Side-chain swaps in a nanobody against a plasmid stabilization system protein

The surface that the nanobody covered on its target, a plasmid stabilization system protein, consisted mainly of a strand near the N-terminus and the helices that follow it. A predicted interface underlay every statement about binding here, so structures and outcomes alike were computed rather than measured.

Target sequence: MSFQVRLNKKIRSILFSLPRSHQVRIGGLIDKLSENPYPSKARFVAISSANFDIKKCKGHQTRFRVQLGEYRLIYEVDEPNQLVLILKLDTRGDAY

Starting nanobody: QVQLQESGGGLVQPGGSLRLSCTASESSGRIFYMGWYRQISGKERELVARIYPGGGGTDYSDSVKGRFTITRDNTKNTVYLQMNSLKRGDTAVYYCNALILIEDRFKHIWGQGTQVTVSS

The predicted pose of the binder on its target:
């Protein structure tokens, strides 16, 4: 594991209130982000073989988004500190 | 501090069975998943099985589906891996693993590993 993954405080309670299928996918995503937060397949996701649809946010050098069914997760990579900060988890069309 | 205690490894004949267990110590964090990885000699560590608390289900690698079953005792923070129909290719060090959320940080916790040897 080369990156520390953190949550924005506001997201913690939302994360654990999601349907179980979404929590499962987020678990796999956390493994991916911990190893390599960029658009490439993480070796930790061998069981699911799940590819995460990661796209860079327009106008940002280090911010990315991932579609997770009806939810979208936005995160920022601080590579000098080896840190990934999950900024937002929202439903269709809402973005900050 | 969260620690994982594993047990149940050993030597077994092909076709035999073993049951691994792993208990998470008392924790201020919230367990997101628990599971098992293995390291076959000369290979990278690979995921074997994972269980999500609260009915989130289970995941298995293709190589163990139908032979291994992961279960959880919610009252004891303990997971079990029942390994049936063992093959020589299952020989590995098996590591208990958990993903926990402590405050705002996800942390991967690993056990010390237990050797499983399948040999005639």
């Amino acid at each position: 594991m080369s990156f520390q993954v953190r949550l924005n405080k506001k997201i913690r309670s939302i994360l654990f209130s999601l349907p179980r299928s979404h929590q499962v996918r987020i678990g796999g995503l956390i493994d991916k982000l911990s190893e390599n937060p960029y658009p490439s397949k993480a070796r930790f996701v061998a069981i699911s073989s799940a590819n995460f649809d990661i796209k860079k946010c327009k106008g940002h050098q280090t911010r990315f988004r991932v579609q997770l069914g009806e939810y979208r997760l936005i995160y920022e990579v601080d590579e000098p500190n080896q840190l990934v900060l999950i900024l937002k988890l929202d439903t269709r069309g809402d973005a900050y | 501090q969260v620690q994982l205690q594993e047990s149940g490894g050993g030597l077994v004949q092909p076709g035999g069975s073993l049951r691994l267990s792993c208990t998470a110590s008392e924790s201020s964090g919230r367990i997101f998943y628990m599971g098992w990885y293995r390291q076959i000699s000369g290979k990278e560590r690979e995921l074997v099985a994972r269980i999500y608390p609260g009915g989130g289900g289970t995941d298995y690698s293709d190589s163990v589906k139908g032979r291994f079953t992961i279960t959880r005792d919610n009252t004891k923070n303990t997971v079990y891996l029942q390994m049936n129909s063992l093959k020589r290719g299952d020989t590995a060090v098996y590591y208990c693993n958990a993903l926990i959320l402590i405050e705002d940080r996800f942390k991967h916790i690993w056990g010390q590993g237990t050797q499983v040897t399948v040999s005639s």

Residues are numbered sequentially along each chain, not by an antibody scheme. In the starting model, the binder's CDR1 and CDR2 loops lay against the target's helices, while CDR3 ran along the strand and reached the helices too. Each candidate was made from the running best, initially the starting nanobody, and compared with it.

After Y52G+G56L+L101I+R105F, the binder was predicted to lose affinity relative to the running best. In CDR2, removing the Tyr52 ring left almost no contact with the target's Val24, although the new Leu56 reached the target's Arg20. In CDR3, Ile101 kept the leucine's partners, and Phe105 removed a positive charge near the target's Arg6 while adding contact with its Leu83. The binder's Glu103 also lost a backbone hydrogen bond with the target's Arg12. The losses may have outweighed the gains, but no swap could be blamed individually.

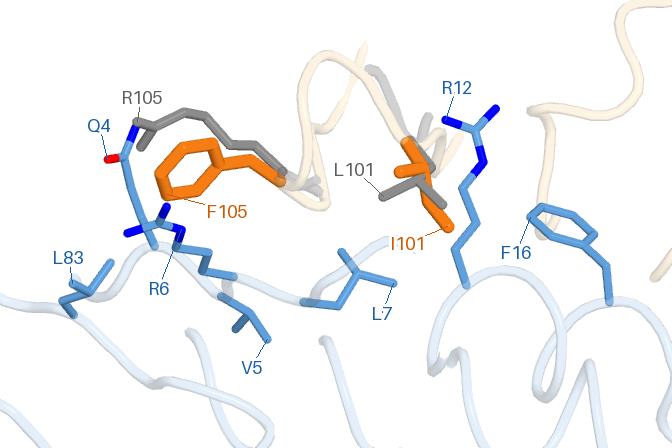
R105F and L101I near the target's Gln4, Arg6, Leu7, Arg12 and Phe16, with old side chains gray, new ones orange and target residues blue. Throughout, dashed lines are the polar contacts of just the one model drawn; some don't hold up in repeat predictions, and the text doesn't count them.

The computation for L99I gave much weaker binding. The binder's Leu99, in CDR3, had rested against the target's Ile30, and the variant had no reliable docked arrangement. Isoleucine is as large and hydrophobic as leucine but branches closer to the backbone, so this site probably depended on shape as well as hydrophobicity.

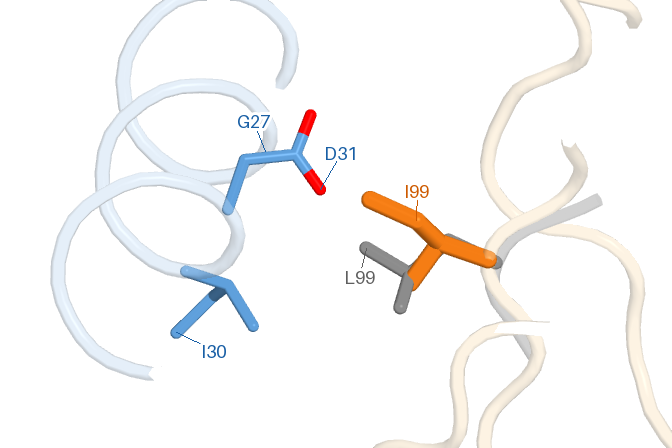
L99I beside the target's Gly27, Ile30 and Asp31.

Introducing Y33T sharply decreased predicted affinity. The binder's Tyr33, in CDR1, had lain over the target's Gly27 and hydrogen-bonded to its Asp31. A glycine leaves room on a helix surface for a flat ring. Threonine retains a hydroxyl but was probably too short to cover that space and reach the acid, and the model could not place the variant with confidence.

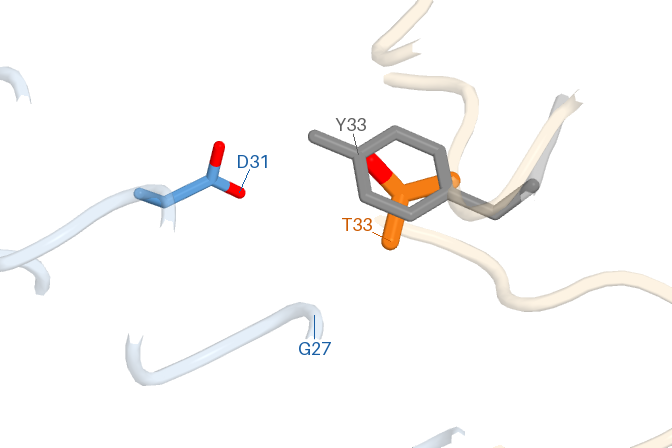
Y33T with the target's Gly27 and Asp31.

With Y52W+F106V, the binder showed a large predicted loss in affinity. Its Tyr52 had touched the target's Val24. Its Phe106, in CDR3, had formed a backbone hydrogen bond with the target's Val5 and set its ring among Val5, Leu7, Leu15 and Ile30, where strand meets helices. No dependable complex emerged. Valine may have underfilled that hydrophobic patch, or tryptophan may have crowded the CDR2 contact.

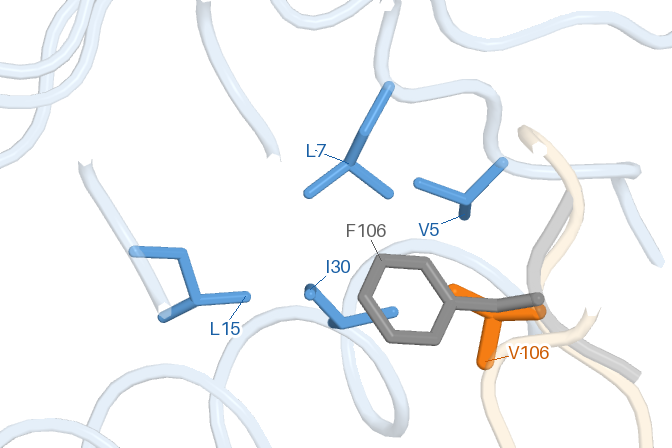
F106V among the target's Val5, Leu7, Leu15 and Ile30.

Far weaker binding was computed for R50H+G56E+R105Q+H108L. The binder's Arg50, in CDR2, had formed a salt bridge with the target's Asp31, and its His108, in CDR3, had hydrogen-bonded to the same acid. A short, mostly neutral histidine and a nonpolar leucine are poor replacements for those partners. That offered a plausible explanation, but the binding mode was uncertain, and the binder also changed at Gly56, grazing the target's Arg20 and Val24, and at Arg105, over the target's strand.

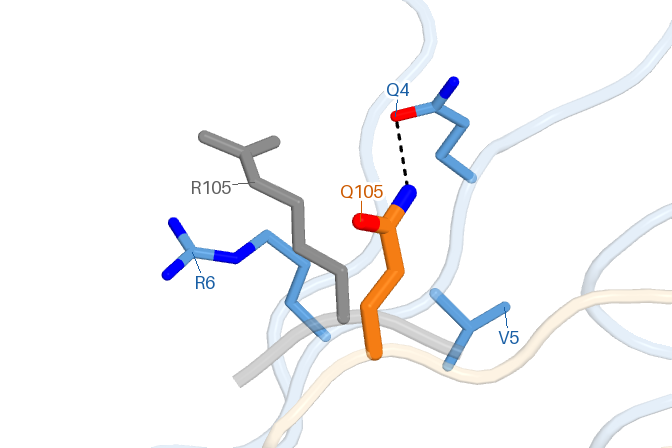
R105Q next to the target's Gln4, Val5 and Arg6.

Introducing R30F+Y33S greatly lowered predicted affinity and left no trustworthy pose. Both swaps were in CDR1, where Arg30 had leaned on the target's Phe16. Serine at binder position 33, like threonine earlier, removed the ring over the target's Gly27. That may have been enough, so little could be concluded about phenylalanine at binder position 30.

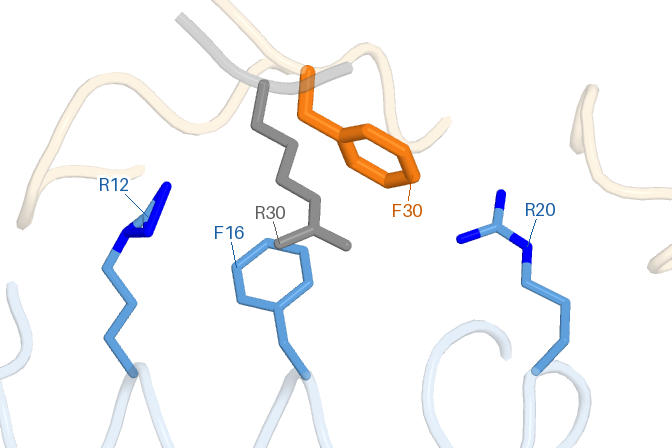
R30F near the target's Arg12, Phe16 and Arg20.

After F32L+R50K+L99T+D104R, modelled affinity fell far below that of the running best. The binder's Phe32, in CDR1, had nestled among the target's Leu15, Phe16, Gln23, Ile26 and Gly27, a site that leucine would fill less fully. Lys50 kept the charge facing the target's Asp31 but shortened its reach, and Thr99 offered the target's Ile30 less hydrophobic surface. Arg104 reversed the charge of a CDR3 residue whose backbone had paired with the target's Leu7, in a region rich in positive side chains. Without a credible complex, these effects could not be separated.

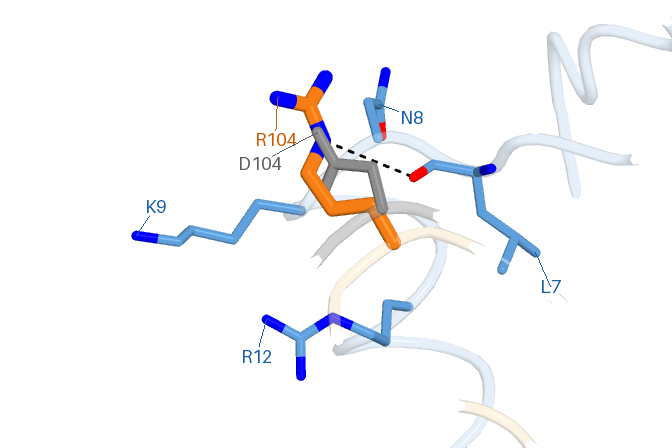
D104R beside the target's Leu7, Asn8, Lys9 and Arg12.

For L101G, the calculation indicated much weaker binding and yielded no settled pose. The binder's Leu101 had contacted the target's Leu7, Arg12 and Phe16, spanning strand and helix. Glycine removes that side chain and makes a loop more flexible, and either effect could have mattered. Because this swap came alone, the loss could be assigned to this position.

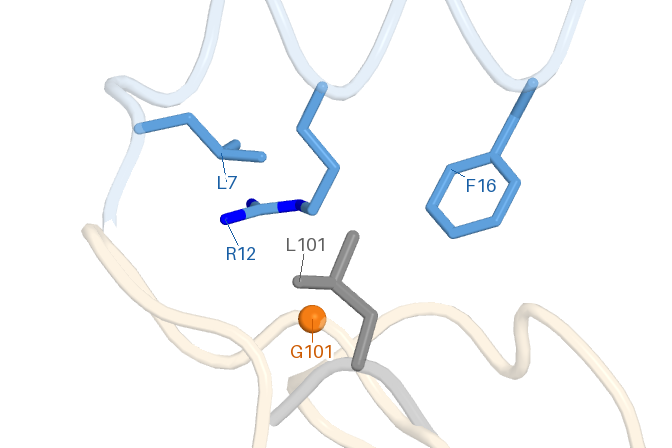
L101G with the target's Leu7, Arg12 and Phe16.

Introducing P53E+F106D cut predicted affinity steeply, and the docking became unreliable. The binder's Pro53 had made no lasting target contact, though it may have shaped CDR2. The likelier cause was the binder's Asp106, which put a charge where a ring had met the target's hydrophobic patch. Burying a carboxylate without a partner is costly.

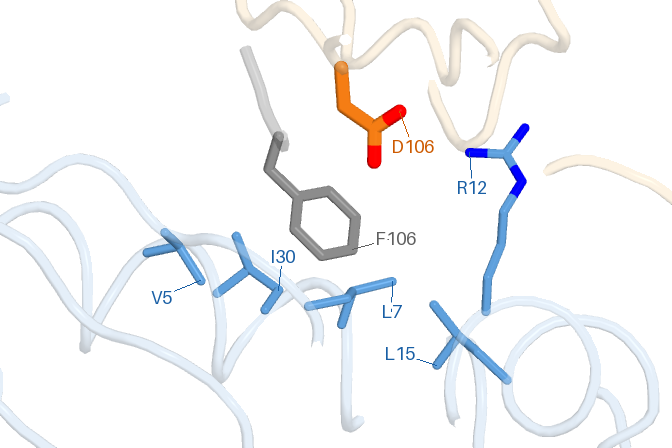
F106D near the target's Val5, Leu7, Leu15 and Ile30, with the variant laid onto the earlier design's pose.

After G55V+E103W, the binder showed a predicted gain in affinity, and this candidate became the running best. Its Gly55, in CDR2, had only brushed the target's Arg20, whereas valine settled against both Arg20 and Gln23. The binder's Tyr52 gained contact with the target's Gln23 as well. In CDR3, Trp103 gave up the glutamate's backbone hydrogen bond with the target's Arg12 and scarcely met that residue. The contacts pointed toward valine covering the carbon-rich stems of long polar side chains, but neither swap was tested alone.

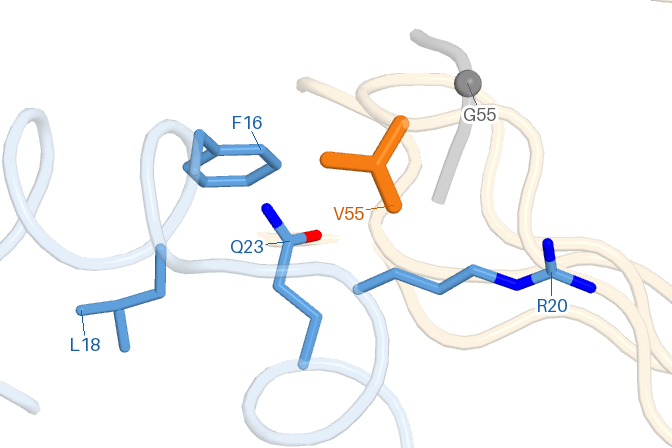
G55V near the target's Phe16, Leu18, Arg20 and Gln23, with the old binder laid onto the new pose.

The prediction for F32Y+Y33M+R50Y+Y52S was far weaker binding, with no convincing complex. Tyr32 added a hydroxyl within the binder's largely hydrophobic contact between the target's helices. Met33 and Tyr50 gave up, respectively, the tyrosine hydrogen bond and the salt bridge to the target's Asp31. Ser52 removed a side chain that by now lay on the target's Gln23 and Val24 and hydrogen-bonded to the Val24 backbone. Any of these could have contributed.

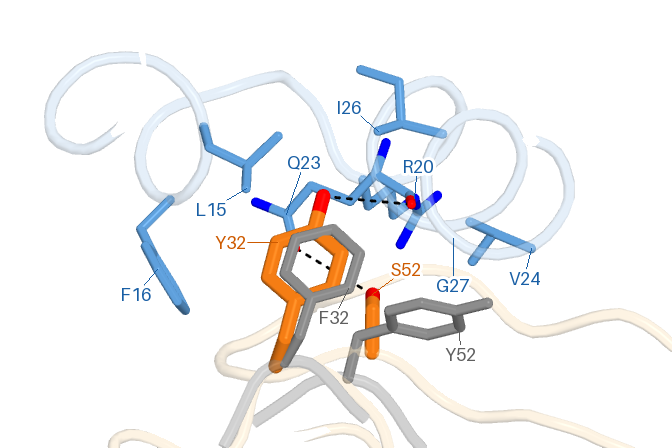
F32Y and Y52S near the target's Leu15, Phe16, Gln23, Val24, Ile26 and Gly27.

Introducing F106W+H108Y greatly decreased modelled affinity, and the binder's position was again uncertain. Both swaps enlarged CDR3 rings. Tryptophan may have been too bulky for the target patch that held the binder's Phe106, or tyrosine may have failed to reproduce the bond from the binder's His108 to the target's Asp31.

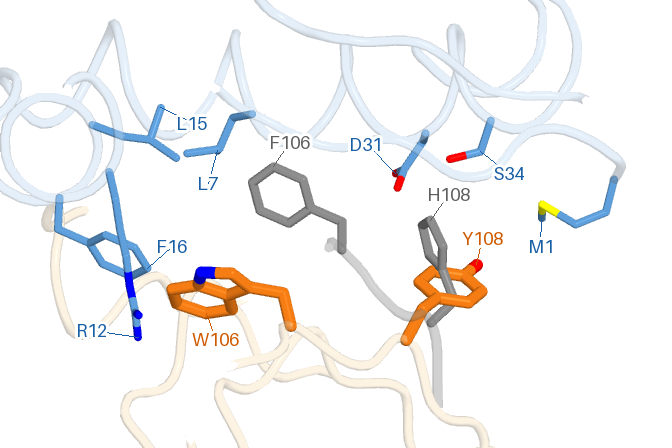
F106W and H108Y near the target's Leu7, Leu15, Asp31 and Ser34, with the variant laid onto the earlier design's pose.

After H108W, the binder was predicted to gain affinity, and the swap was carried forward. Like histidine, tryptophan has a ring NH, and the hydrogen bond to the target's Asp31 survived. The larger ring also lay against the target's Val5, Ile30 and Ser34. This isolated swap apparently added packing without sacrificing the polar contact. It also suggested that bulk at binder position 108 had not been the previous candidate's problem.

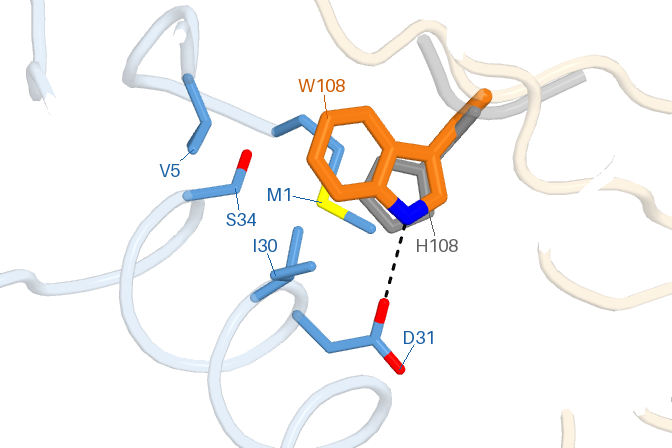
H108W with the target's Val5, Ile30, Asp31 and Ser34.

Weaker binding was computed for D104V+W108F. In the running best, the binder's Asp104 had formed a salt bridge with the target's Arg6. Valine kept the backbone pairing with the target's Leu7 and touched Leu7 and Asn8, but could not pair charges. The binder's Phe108 stayed against the target's Ile30 and Ser34, but lost the Val5 contact and touched Asp31 without hydrogen-bonding to it. Each swap thus removed a polar interaction, and their shares of the loss were unclear.

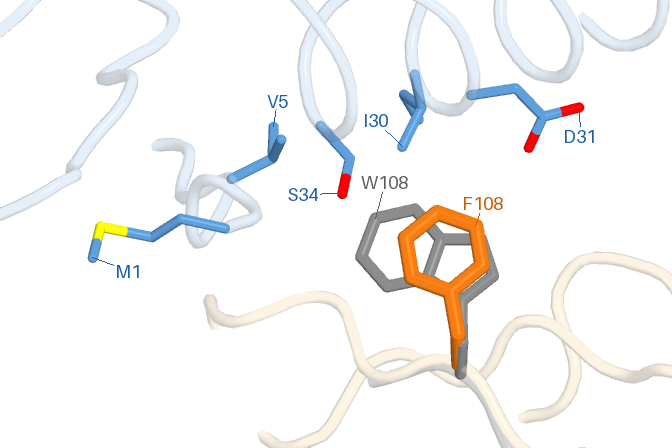
W108F beside the target's Val5, Ile30, Asp31 and Ser34.

Introducing R30Q+G57N+L101F+F106P reduced predicted affinity by a wide margin and gave no dependable pose. The binder's Arg30 and Leu101 had both touched the target's Phe16, and its Gly57 had skimmed the target's Arg20. Pro106 was the clearest chemical suspect in the binder, since proline lacks both the aromatic ring and the backbone NH used in strand pairing. The other swaps could not be judged separately.

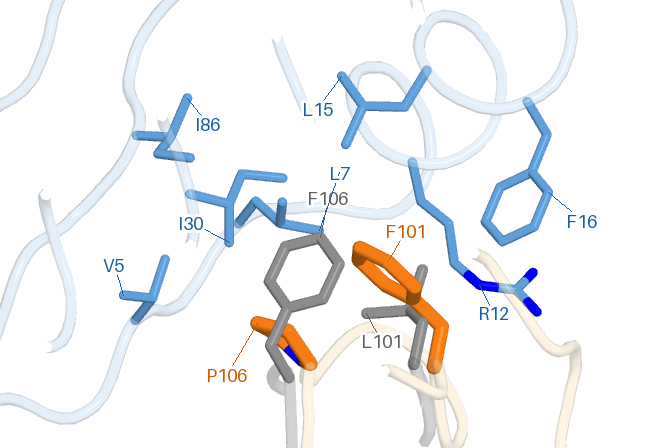
L101F and F106P near the target's Val5, Leu7, Arg12, Leu15, Phe16 and Ile30.

With G54A+G57A+R105T+W108F, the binder showed a predicted gain in affinity and became the running best. In CDR2, Ala54 made a new contact with the target's Phe16, and Ala57 turned a glancing contact with the target's Arg20 into packing. The binder's Thr105 kept contact with the target's Gln4 and Arg6 without bringing a positive charge. Contact with the target's Arg12 passed from the binder's Leu101 to its Trp103.

The binder's Phe108 still met the target's Ile30 and Ser34, again without the Val5 contact or the Asp31 hydrogen bond. W108F had now appeared in both a predicted loss and a predicted gain, so its own effect remained unresolved. The accompanying swaps may have made the difference.

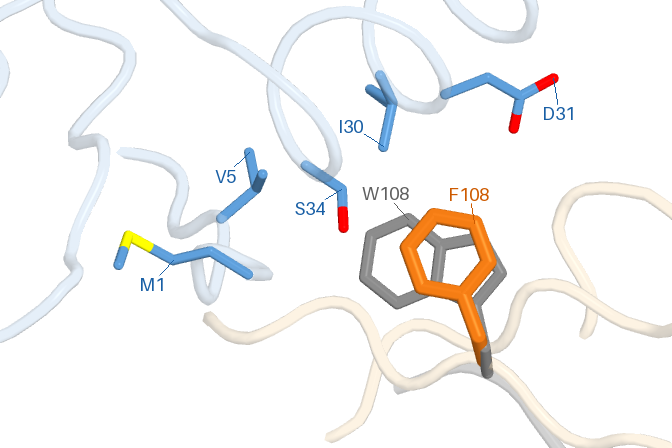
W108F near the target's Val5, Ile30, Asp31 and Ser34.

The computation for L99R+F106N gave much weaker binding. The binder's Arg99 kept contact with the target's Ile30 and added a salt bridge to Asp31, while its Asn106 hydrogen-bonded to the target's Gln4 and Val5 backbone. However, the ring's hydrophobic packing was gone. The binder's Leu101, Trp103 and Thr105 also lost contact with the target's Leu7, Arg12 and Gln4, respectively, although its Phe32 gained the target's Ile30 and its Leu101 regained Arg12. The new polar bonds apparently could not make up for the vacated patch and disturbed CDR3 contacts.

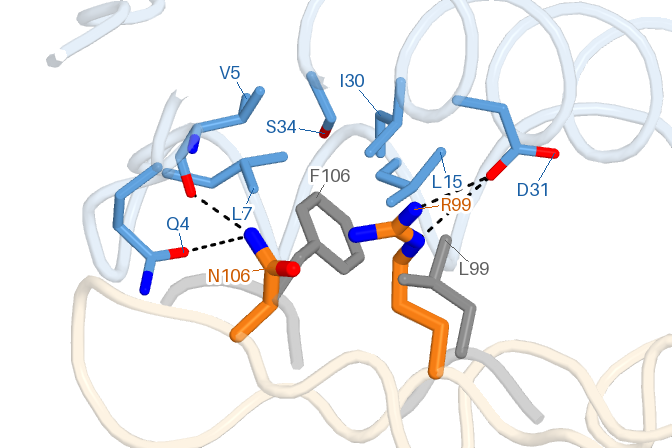
F106N and L99R near the target's Gln4, Val5, Leu7, Leu15, Ile30 and Asp31.

The best design overall carried G54A+G55V+G57A+E103W+R105T+H108F. It had a confidently modelled interface and was predicted to bind far better than the starting nanobody.

Final nanobody: QVQLQESGGGLVQPGGSLRLSCTASESSGRIFYMGWYRQISGKERELVARIYPAVGATDYSDSVKGRFTITRDNTKNTVYLQMNSLKRGDTAVYYCNALILIWDTFKFIWGQGTQVTVSS

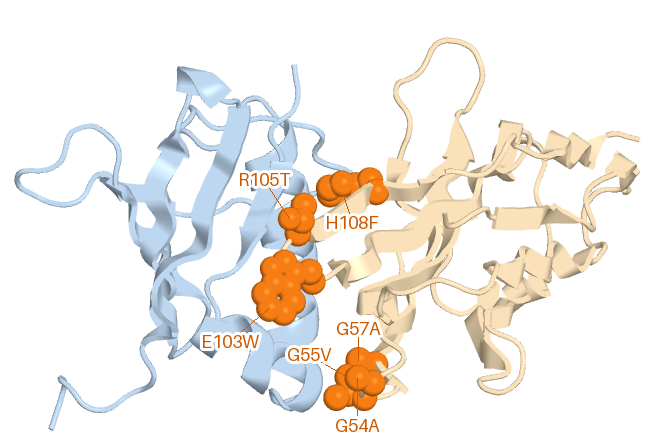
The whole final complex, with the target pale blue, the binder pale orange and side chains that differ from the start as orange spheres.

The predictions favored a binder that filled the target's hydrophobic surface with closely fitting side chains: Phe106 against target Val5, Leu7, Leu15 and Ile30, Phe32 between the helices, Leu99 on target Ile30, and Leu101 against target Leu7 and Phe16. They also favored keeping the binder's Tyr33 and Arg50 as partners for target Asp31, its Tyr52 on target Val24, and the backbone pairing of its Asp104 and Phe106 with the target strand. Single swaps supported binder positions 33, 99 and 101, while evidence for the others came from contacts and combined swaps.

The predicted gains came around this core. They involved small hydrophobic residues at binder positions 54, 55 and 57 facing target Phe16, Arg20 and Gln23, and tryptophan or phenylalanine at binder position 108 over target Ile30 and Ser34. The binder's Trp103 and Thr105 accompanied gains, and only H108W was shown to help alone. The predictions argued against shortening the binder's Tyr33 or Leu101, changing the shape of its Leu99, or trading hydrophobic packing for polar bonds. Every candidate that replaced the binder's Phe106 fared far worse, though always with other swaps present.